Engineer: The target is a beta-lactamase-inhibitor-like PepSY-like domain-containing protein from unclassified Sphingobacteriales.

Target sequence: MKNLILLAALFLSINAFAADKNPTVSDRVLKTFNQLFADAQDVHWSSIGKYTEASFKNGDVRTRAFLDKKGVLVKTIRYYNEEGLPFDVLYKVKKAYTRHDIWGVVEVSDCKATSYRITLKDHKNWYHVDVDAQGDIMLYKKYKRADA

Starting antibody Fv, numbered sequentially along each chain: VH: EVKLHQSGAELVNPGASVKISCKAPGYNIKDSEIEWVKQRPGHGLEWIGEIDPRDDDTNYNEKFKDKATFTADTSSNTAYMQLSSLTSDDSAVYYCAKGNYDYWGQGTTVTVSS VL: DIELTQSPSSMYASLGERVTITCKASQDADDRVNWFQQKPGKSPKTLIYHATRLEDGVPSRFSGSGSGQDYSLIISSLEFEDMGIYYCLQISSSSGTFGGGTKLELK

Predicted starting complex, target first:
């Protein structure tokens, strides 16, 4: 239960689950999904615009995969802890946020780039930090912790 | 290229106050906290505290809580430290630094006359 | 607060010699230890962050090691320009503590 994925999933997935639940999933989409995510567990499908979304667990990592009608994987969103970050991203964040603890990571990947939204905390505050494809770090949101 | 530029040396009377400025011509101070550090001859370096210019949130070393006050003016891209009720123990070089310590100011010497 | 004991307080070393400076924290510092060099009349300069990470532009003869309570700065082959005072800093959520410093002098 140290999994940021549960909190971020509840916060974000409420909006995603308002889309079309239980759509018809094409054979092309299923073929690509089964090839790419053979070990997926607890798979739930939805439709968002022209995309089909699979929400599932890949090991301990909650994953959302978006495929187009041709069965092409267009985007993934993965939720994990700091140990899942690439080493160079991890230490850029630790350098910029020297007093803070990484609480959780949301990774967004498409065909162009991978970027990260990282939740950090210190003794007083929560921080939402974006790391873009170039490795540039930006504070997106800062707010007080309930127990500060 | 100078990343942090501090105000000049101060010679002050006991009991007075001094305000040290720390201007960041090379970056936006909203990008990080500003750290303040004291150096007395023979005493090494001491952390005074920090300010987050984004919301003026501060953390003070308990030793300096009644001595130092931090402010920041994002419109002028400048952080400030005011030292109050000066004594000879306050005679030191004072540095500002970016929160990750990759940039340091040149230091400001404060001399409290005896 | 975490106490940070830096050793030695001063030392002499020859050019080309391997130099090791240590910092011991009173409790686990979670690798939140930085190393600085200060030359006479100058502000401190960061060498190492997060215990082992070399700051950009710092010569590769400098390295950091350690974890938990025990941290070291290493100069693999001493150069004349490396003379000065070295400090470690332990950084916590609400505070920071510098080591007492190590004056490095040419033998």
């Amino acid at each position: 239960m140290k999994n940021l994925i549960l909190l971020a999933a509840l916060f974000l997935s409420i909006n995603a689950f308002a889309a079309d639940k239980n759509p018809t999933v094409s054979d092309r989409v299923l073929k690509t999904f089964n090839q790419l995510f053979a070990d997926a567990q607890d798979v739930h499908w939805s439709s968002i615009g022209k995309y089909t979304e699979a929400s599932f667990k890949n090991g301990d990592v909650r994953t959302r995969a978006f495929l187009d009608k041709k069965g092409v994987l267009v985007k993934t969103i993965r939720y994990y802890n700091e140990e899942g970050l690439p080493f160079d991203v991890l230490y850029k964040v630790k350098k910029a946020y020297t007093r803070h603890d990484i609480w959780g990571v949301v990774e967004v990947s498409d065909c162009k780039a991978t970027s990260y939204r990282i939740t950090l905390k210190d003794h007083k505050n929560w921080y939402h930090v974006d790391v873009d494809a170039q490795g540039d770090i930006m504070l997106y949101k800062k707010y007080k912790r309930a127990d500060a | 290229e100078v990343k942090l530029h501090q105000s000049g040396a101060e010679l002050v009377n006991p009991g007075a106050s001094v305000k040290i400025s720390c201007k960041a011509p090379g970056y936006n101070i909203k990008d990080s906290e500003i750290e303040w550090v004291k150096q007395r001859p023979g005493h090494g370096l001491e952390w005074i505290g920090e300010i987050d210019p984004r919301d003026d949130d501060t953390n003070y070393n308990e030793k300096f809580k009644d001595k130092a006050t931090f402010t920041a003016d994002t419109s002028s891209n400048t952080a400030y430290m005011q030292l109050s009720s000066l004594t000879s123990d306050d005679s030191a070089v004072y540095y500002c630094a970016k929160g990750n310590y990759d940039y340091w100011g040149q230091g400001t010497t404060v001399t409290v006359s005896s | 607060d975490i106490e940070l004991t830096q050793s030695p307080s001063s030392m002499y070393a020859s050019l080309g010699e391997r130099v090791t400076i240590t910092c011991k924290a009173s409790q686990d510092a979670d690798d939140r230890v930085n190393w600085f060099q200060q030359k006479p009349g100058k502000s401190p300069k960061t060498l190492i962050y997060h215990a082992t990470r070399l700051e950009d532009g710092v010569p590769s003869r400098f390295s950091g090691s350690g974890s938990g309570q025990d941290y070291s700065l290493i100069i693999s082959s001493l150069e004349f320009e490396d003379m000065g005072i070295y400090y470690c800093l332990q950084i916590s959520s609400s505070s920071g503590t510098f080591g007492g410093g190590t004056k490095l002098e040419l033998k």

Analyst: Every structure and outcome here is a computed prediction, with no binding measurement behind it.

Engineer: What happens with heavy T58W+D102Y?

Analyst: The model makes this design less likely to bind. In CDR-H2, the backbone of T58 hydrogen-bonds to target K124, whereas tryptophan only grazes that lysine. Position 102 in CDR-H3 brushes target K95 as either residue. The heavy chain gains contacts along target A96 to T98, but loses the salt bridges from heavy E50 to target R99 and heavy D52 to target K142, plus heavy R54's contact with target L139. That suggests a shifted fit, attributable to neither change alone.

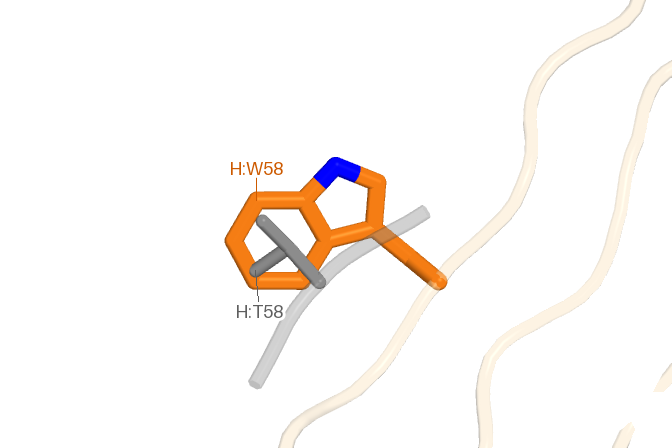
Heavy T58W, with old side chains gray and new ones orange; target residues, blue in these close-ups, are too distant to appear here. Dashes in these pictures mark polar contacts in a single prediction; a bond that most other predictions lack is treated as absent in the text.

Engineer: How about light R53F+S94E?

Analyst: Binding becomes far less likely, by the model. Position 53 in CDR-L2 still rests against target Y91, and position 94 in CDR-L3 against target H123. Nearby, light H50 leaves Y91, and light S93 loses its hydrogen bond to the H123 backbone while reaching target D122. A glutamate near that aspartate may be unwelcome, but the contacts don't fully explain so large a drop.

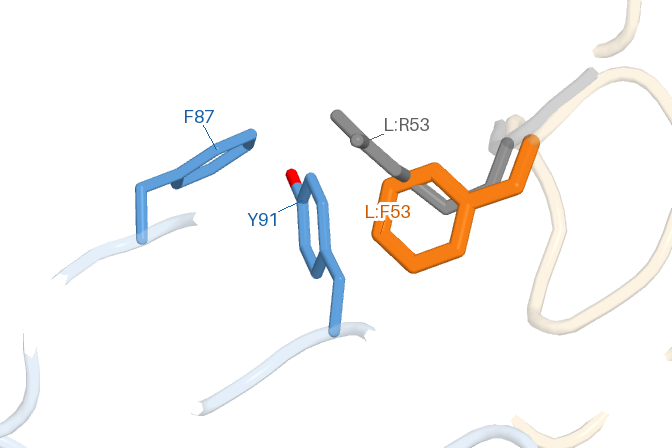
Light R53F beside target F87 and Y91.

Engineer: And heavy N100R+light R53Y?

Analyst: This design is predicted to be much less likely to bind. Heavy N100 in CDR-H3 lies against target K95. Arginine instead meets target A96 and brings its positive charge close to target R99, a plausible source of repulsion. Light Y53 keeps target Y91 and adds F87, but light H50 again loses Y91.

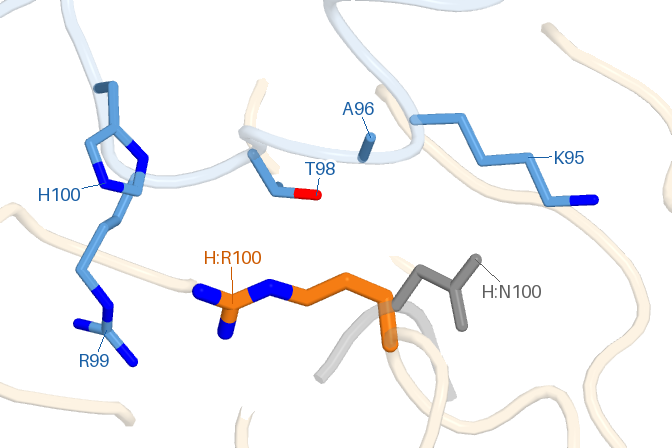
Heavy N100R with target K95, A96, T98, R99 and H100.

Engineer: What about heavy N100R+D102Y?

Analyst: By the model, it is far less likely to bind. The pose is too uncertain to assign new contacts to either residue. Both originals sit by target K95, so adding a positive charge and removing a negative one may suit this basic patch poorly. Both designs containing N100R fare badly, though neither isolates it.

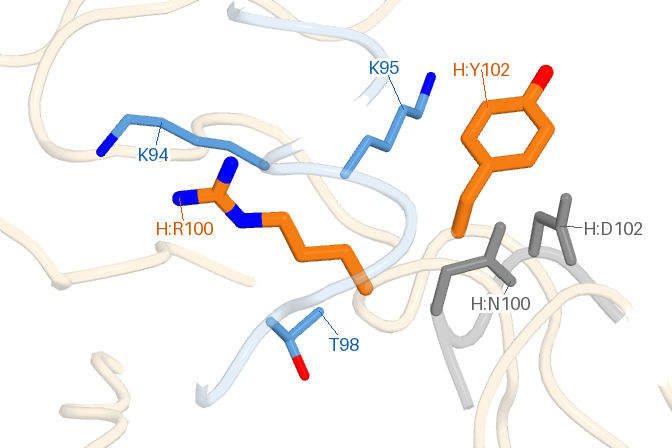
Heavy N100R+D102Y near target K94, K95 and T98.

Engineer: What does heavy D52G do alone?

Analyst: It lowers the predicted likelihood of binding. D52 in CDR-H2 forms a salt bridge with target K142, and glycine makes no lasting contact. The lost charge pair is the simplest explanation, though glycine may also loosen the loop.

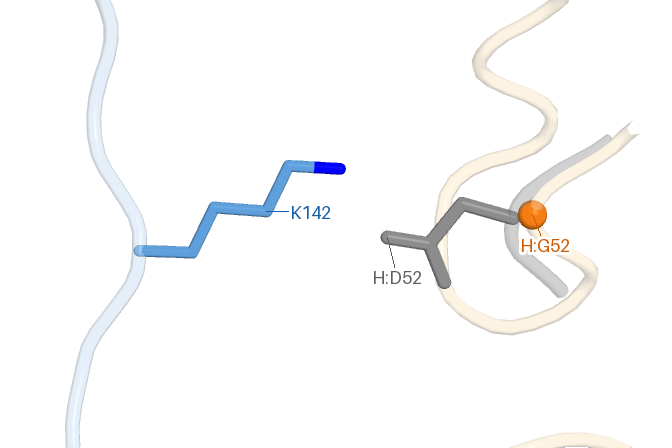
Heavy D52G beside target K142.

Engineer: How does heavy D102S+light R53S fare?

Analyst: The model rates it less likely to bind than the parent sequence. Heavy 102 gives up its faint touch on target K95, and light 53 its contact with target Y91; the serines may be too short to reach. The heavy chain also shows the same shift as with T58W+D102Y, toward target A96 to T98 and away from L139 and K142.

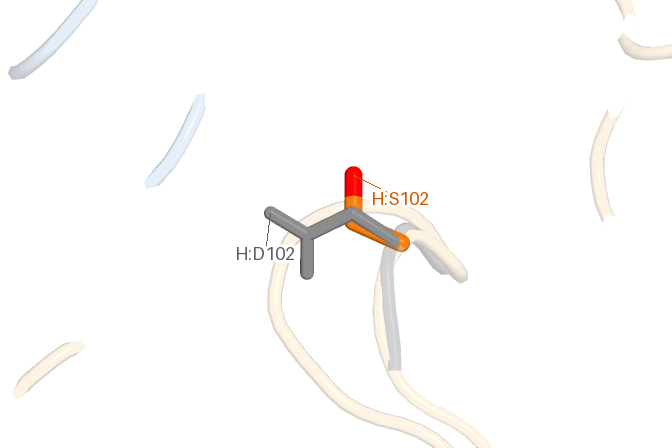
Heavy D102S, with the old binder overlaid on the new pose and no target residue near enough to draw.

Engineer: What comes of heavy E33N+N100S?

Analyst: This design is more likely to bind, by the model, and becomes the parent sequence. E33 in CDR-H1 only skims target H100, and asparagine has no stable contact. Serine at heavy 100 still lies against target K95, while heavy D102 now presses against that lysine and forms a salt bridge. The smaller serine may make room for this pairing, but the two changes share the credit.

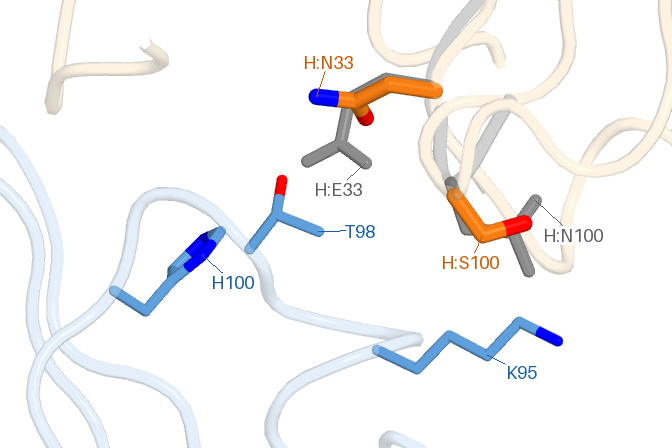
Heavy E33N+N100S with target K95, T98 and H100.

Engineer: With those carried forward, what about heavy D57Y?

Analyst: Predicted binding becomes much less likely. D57 in CDR-H2 makes salt bridges with target K124 and K142 and a hydrogen bond to N125. Tyrosine trades these for packing and hydrogen bonding with target H123. The bridges from heavy E50 and D52 also go, as does heavy R54's contact with target L139. A compact acid between the lysines appears to anchor the loop.

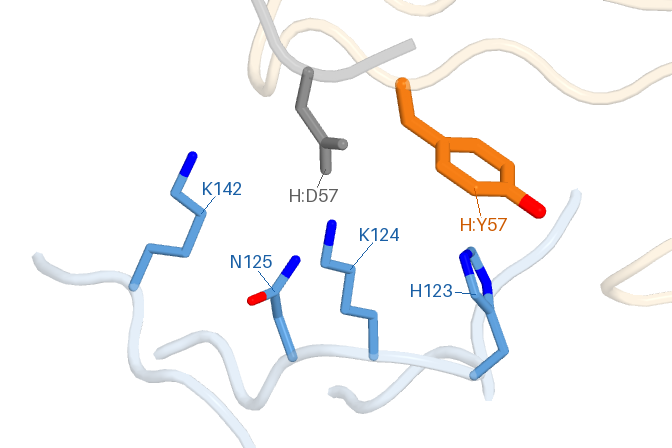
Heavy D57Y among target H123, K124, N125 and K142.

Engineer: And heavy D55E+D57W?

Analyst: The model finds this far less likely to bind. At heavy 55, the longer glutamate still touches target K142 but lacks aspartate's salt bridge, so charge alone seems insufficient. Tryptophan at heavy 57 merely leans on target K124, and heavy T58 and N59 lose their hydrogen bonds to that lysine. This fits D57's apparent importance, although D55E may contribute.

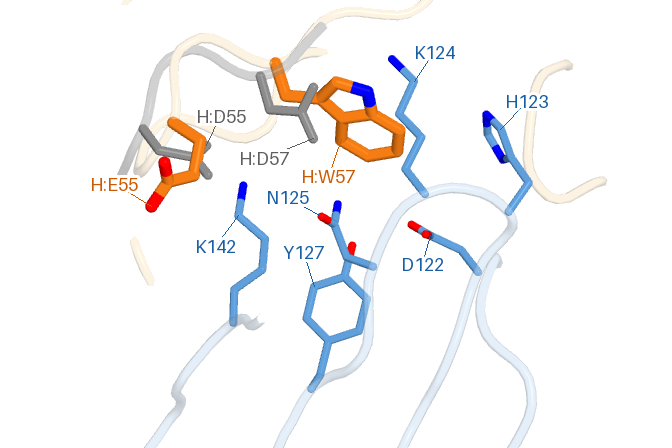
Heavy D55E+D57W near target H123, K124, N125 and K142.

Engineer: What is the effect of heavy N59S+light H50V?

Analyst: The design is about as likely to bind as the parent sequence, by the model, and is not kept. Heavy N59 in CDR-H2 hydrogen-bonds to target K124, while serine only brushes H123 and K124. In CDR-L2, valine sits against target Y91 and K94 as histidine does. The hydrogen bond may be dispensable, unless valine offsets its loss.

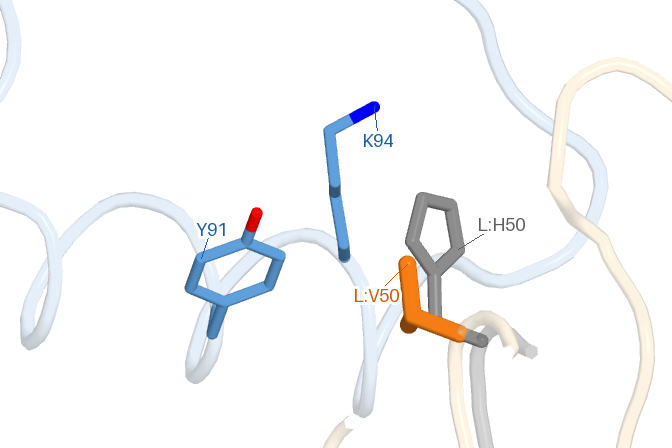
Light H50V beside target Y91 and K94.

Engineer: And light H50I by itself?

Analyst: The predicted chance of binding is essentially unchanged, so the parent sequence stays. Isoleucine also nestles against target Y91 and K94. Together with valine, it suggests that this helical patch needs packing more than histidine's particular chemistry.

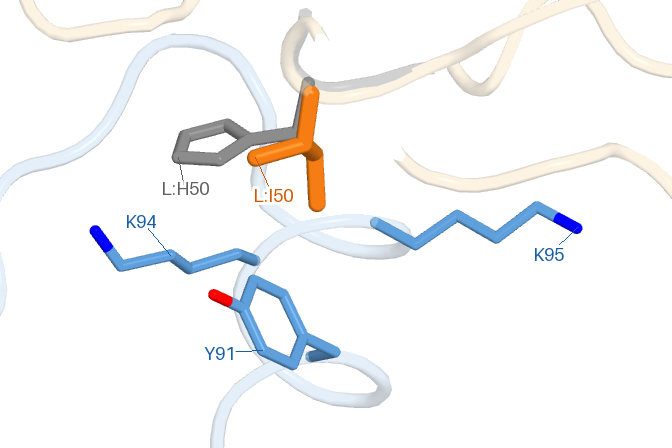
Light H50I with target Y91, K94 and K95.

Engineer: How about light Y49R+R53K?

Analyst: It is much less likely to bind, according to the model. Light Y49, a framework residue, lies against target K95; arginine puts a like charge there, which probably repels. Lysine at light 53 loses target Y91. Across the interface, heavy R54 moves from target L139 to A96 and Y97, and heavy E50 and D52 lose their salt bridges.

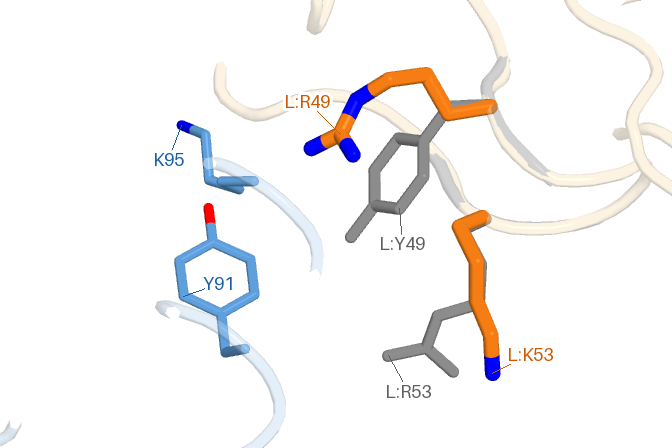
Light Y49R+R53K near target Y91 and K95, with the old binder overlaid on the new pose.

Engineer: What does heavy D55S do?

Analyst: Binding is less likely in the prediction. Aspartate's packing and salt bridge with target K142 give way to a hydrogen bond from the serine backbone. Heavy D52 loses its bridge to K142 too, heavy E50 loses its bridge to target R99, and heavy D57 ends up near the like-charged target D122. D55 seems to help keep CDR-H2 aligned with the lysines.

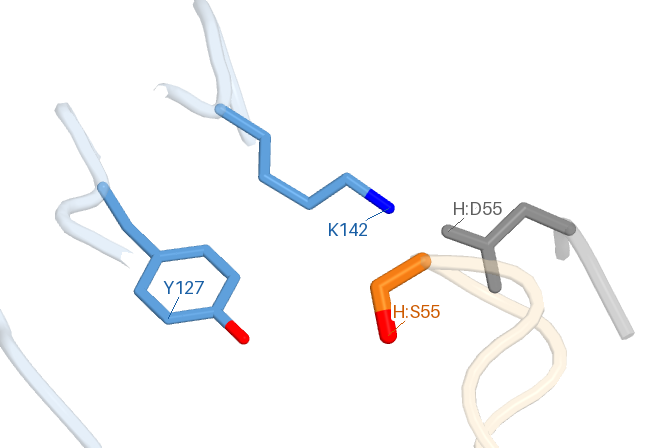
Heavy D55S near target Y127 and K142, with the old binder overlaid on the new pose.

Engineer: And heavy E50V?

Analyst: By the model, this design is more likely to bind, and the change is kept. E50 in CDR-H2 both touches target R99 and forms a salt bridge with it; valine retains only the packing. Heavy E35 still pairs with R99, so a second acid may cost more to bury than it returns. The contacts alone don't establish that, but losing E50's bridge is probably not what hurts the earlier designs.

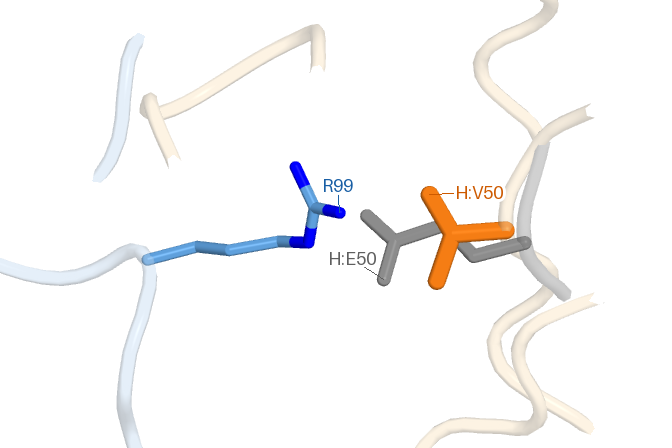
Heavy E50V beside target R99.

Engineer: Which design is best overall?

Analyst: The one carrying heavy E33N+E50V+N100S, with the light chain unchanged. The model gives it a confident interface and rates it more likely to bind than the start.

Final sequence: VH: EVKLHQSGAELVNPGASVKISCKAPGYNIKDSNIEWVKQRPGHGLEWIGVIDPRDDDTNYNEKFKDKATFTADTSSNTAYMQLSSLTSDDSAVYYCAKGSYDYWGQGTTVTVSS VL: DIELTQSPSSMYASLGERVTITCKASQDADDRVNWFQQKPGKSPKTLIYHATRLEDGVPSRFSGSGSGQDYSLIISSLEFEDMGIYYCLQISSSSGTFGGGTKLELK

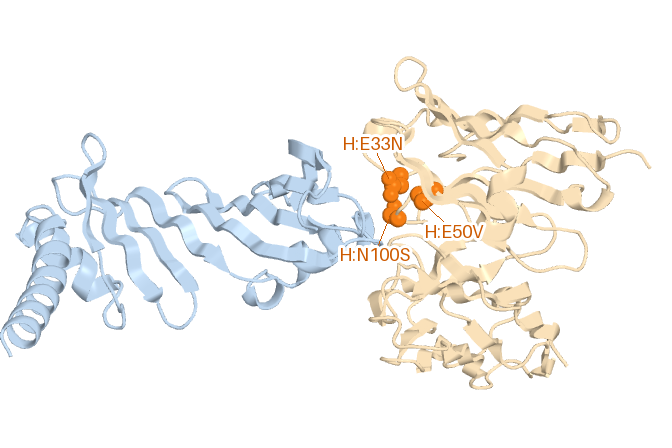
The final complex, with the target pale blue, the binder pale orange and side chains that differ from the start as orange spheres.

Engineer: What does this target want from a binder?

Analyst: The predictions favor well-placed acids facing a basic surface. The clearest case is aspartate at heavy 52, 55 and 57, all pairing with target K142, with D57 also engaging K124 and N125. Target R99 suits one acid, heavy E35, with packing from heavy W47, heavy V50 and light I91. Target K95 is well served by heavy D102 and light E55, alongside light Y49 and a small residue at heavy 100.

Light 50 accepts histidine or branched hydrophobic residues against target Y91 and K94. Arginine is the safer choice at light 53, although its replacements all come with other changes. Light R32 pairs with target D101 throughout the start and final designs, but its importance is untested.

The predictions argue against aromatics at heavy 57, removing the acids that face target K142 and, on evidence from paired changes, adding positive charge near target K95 or R99.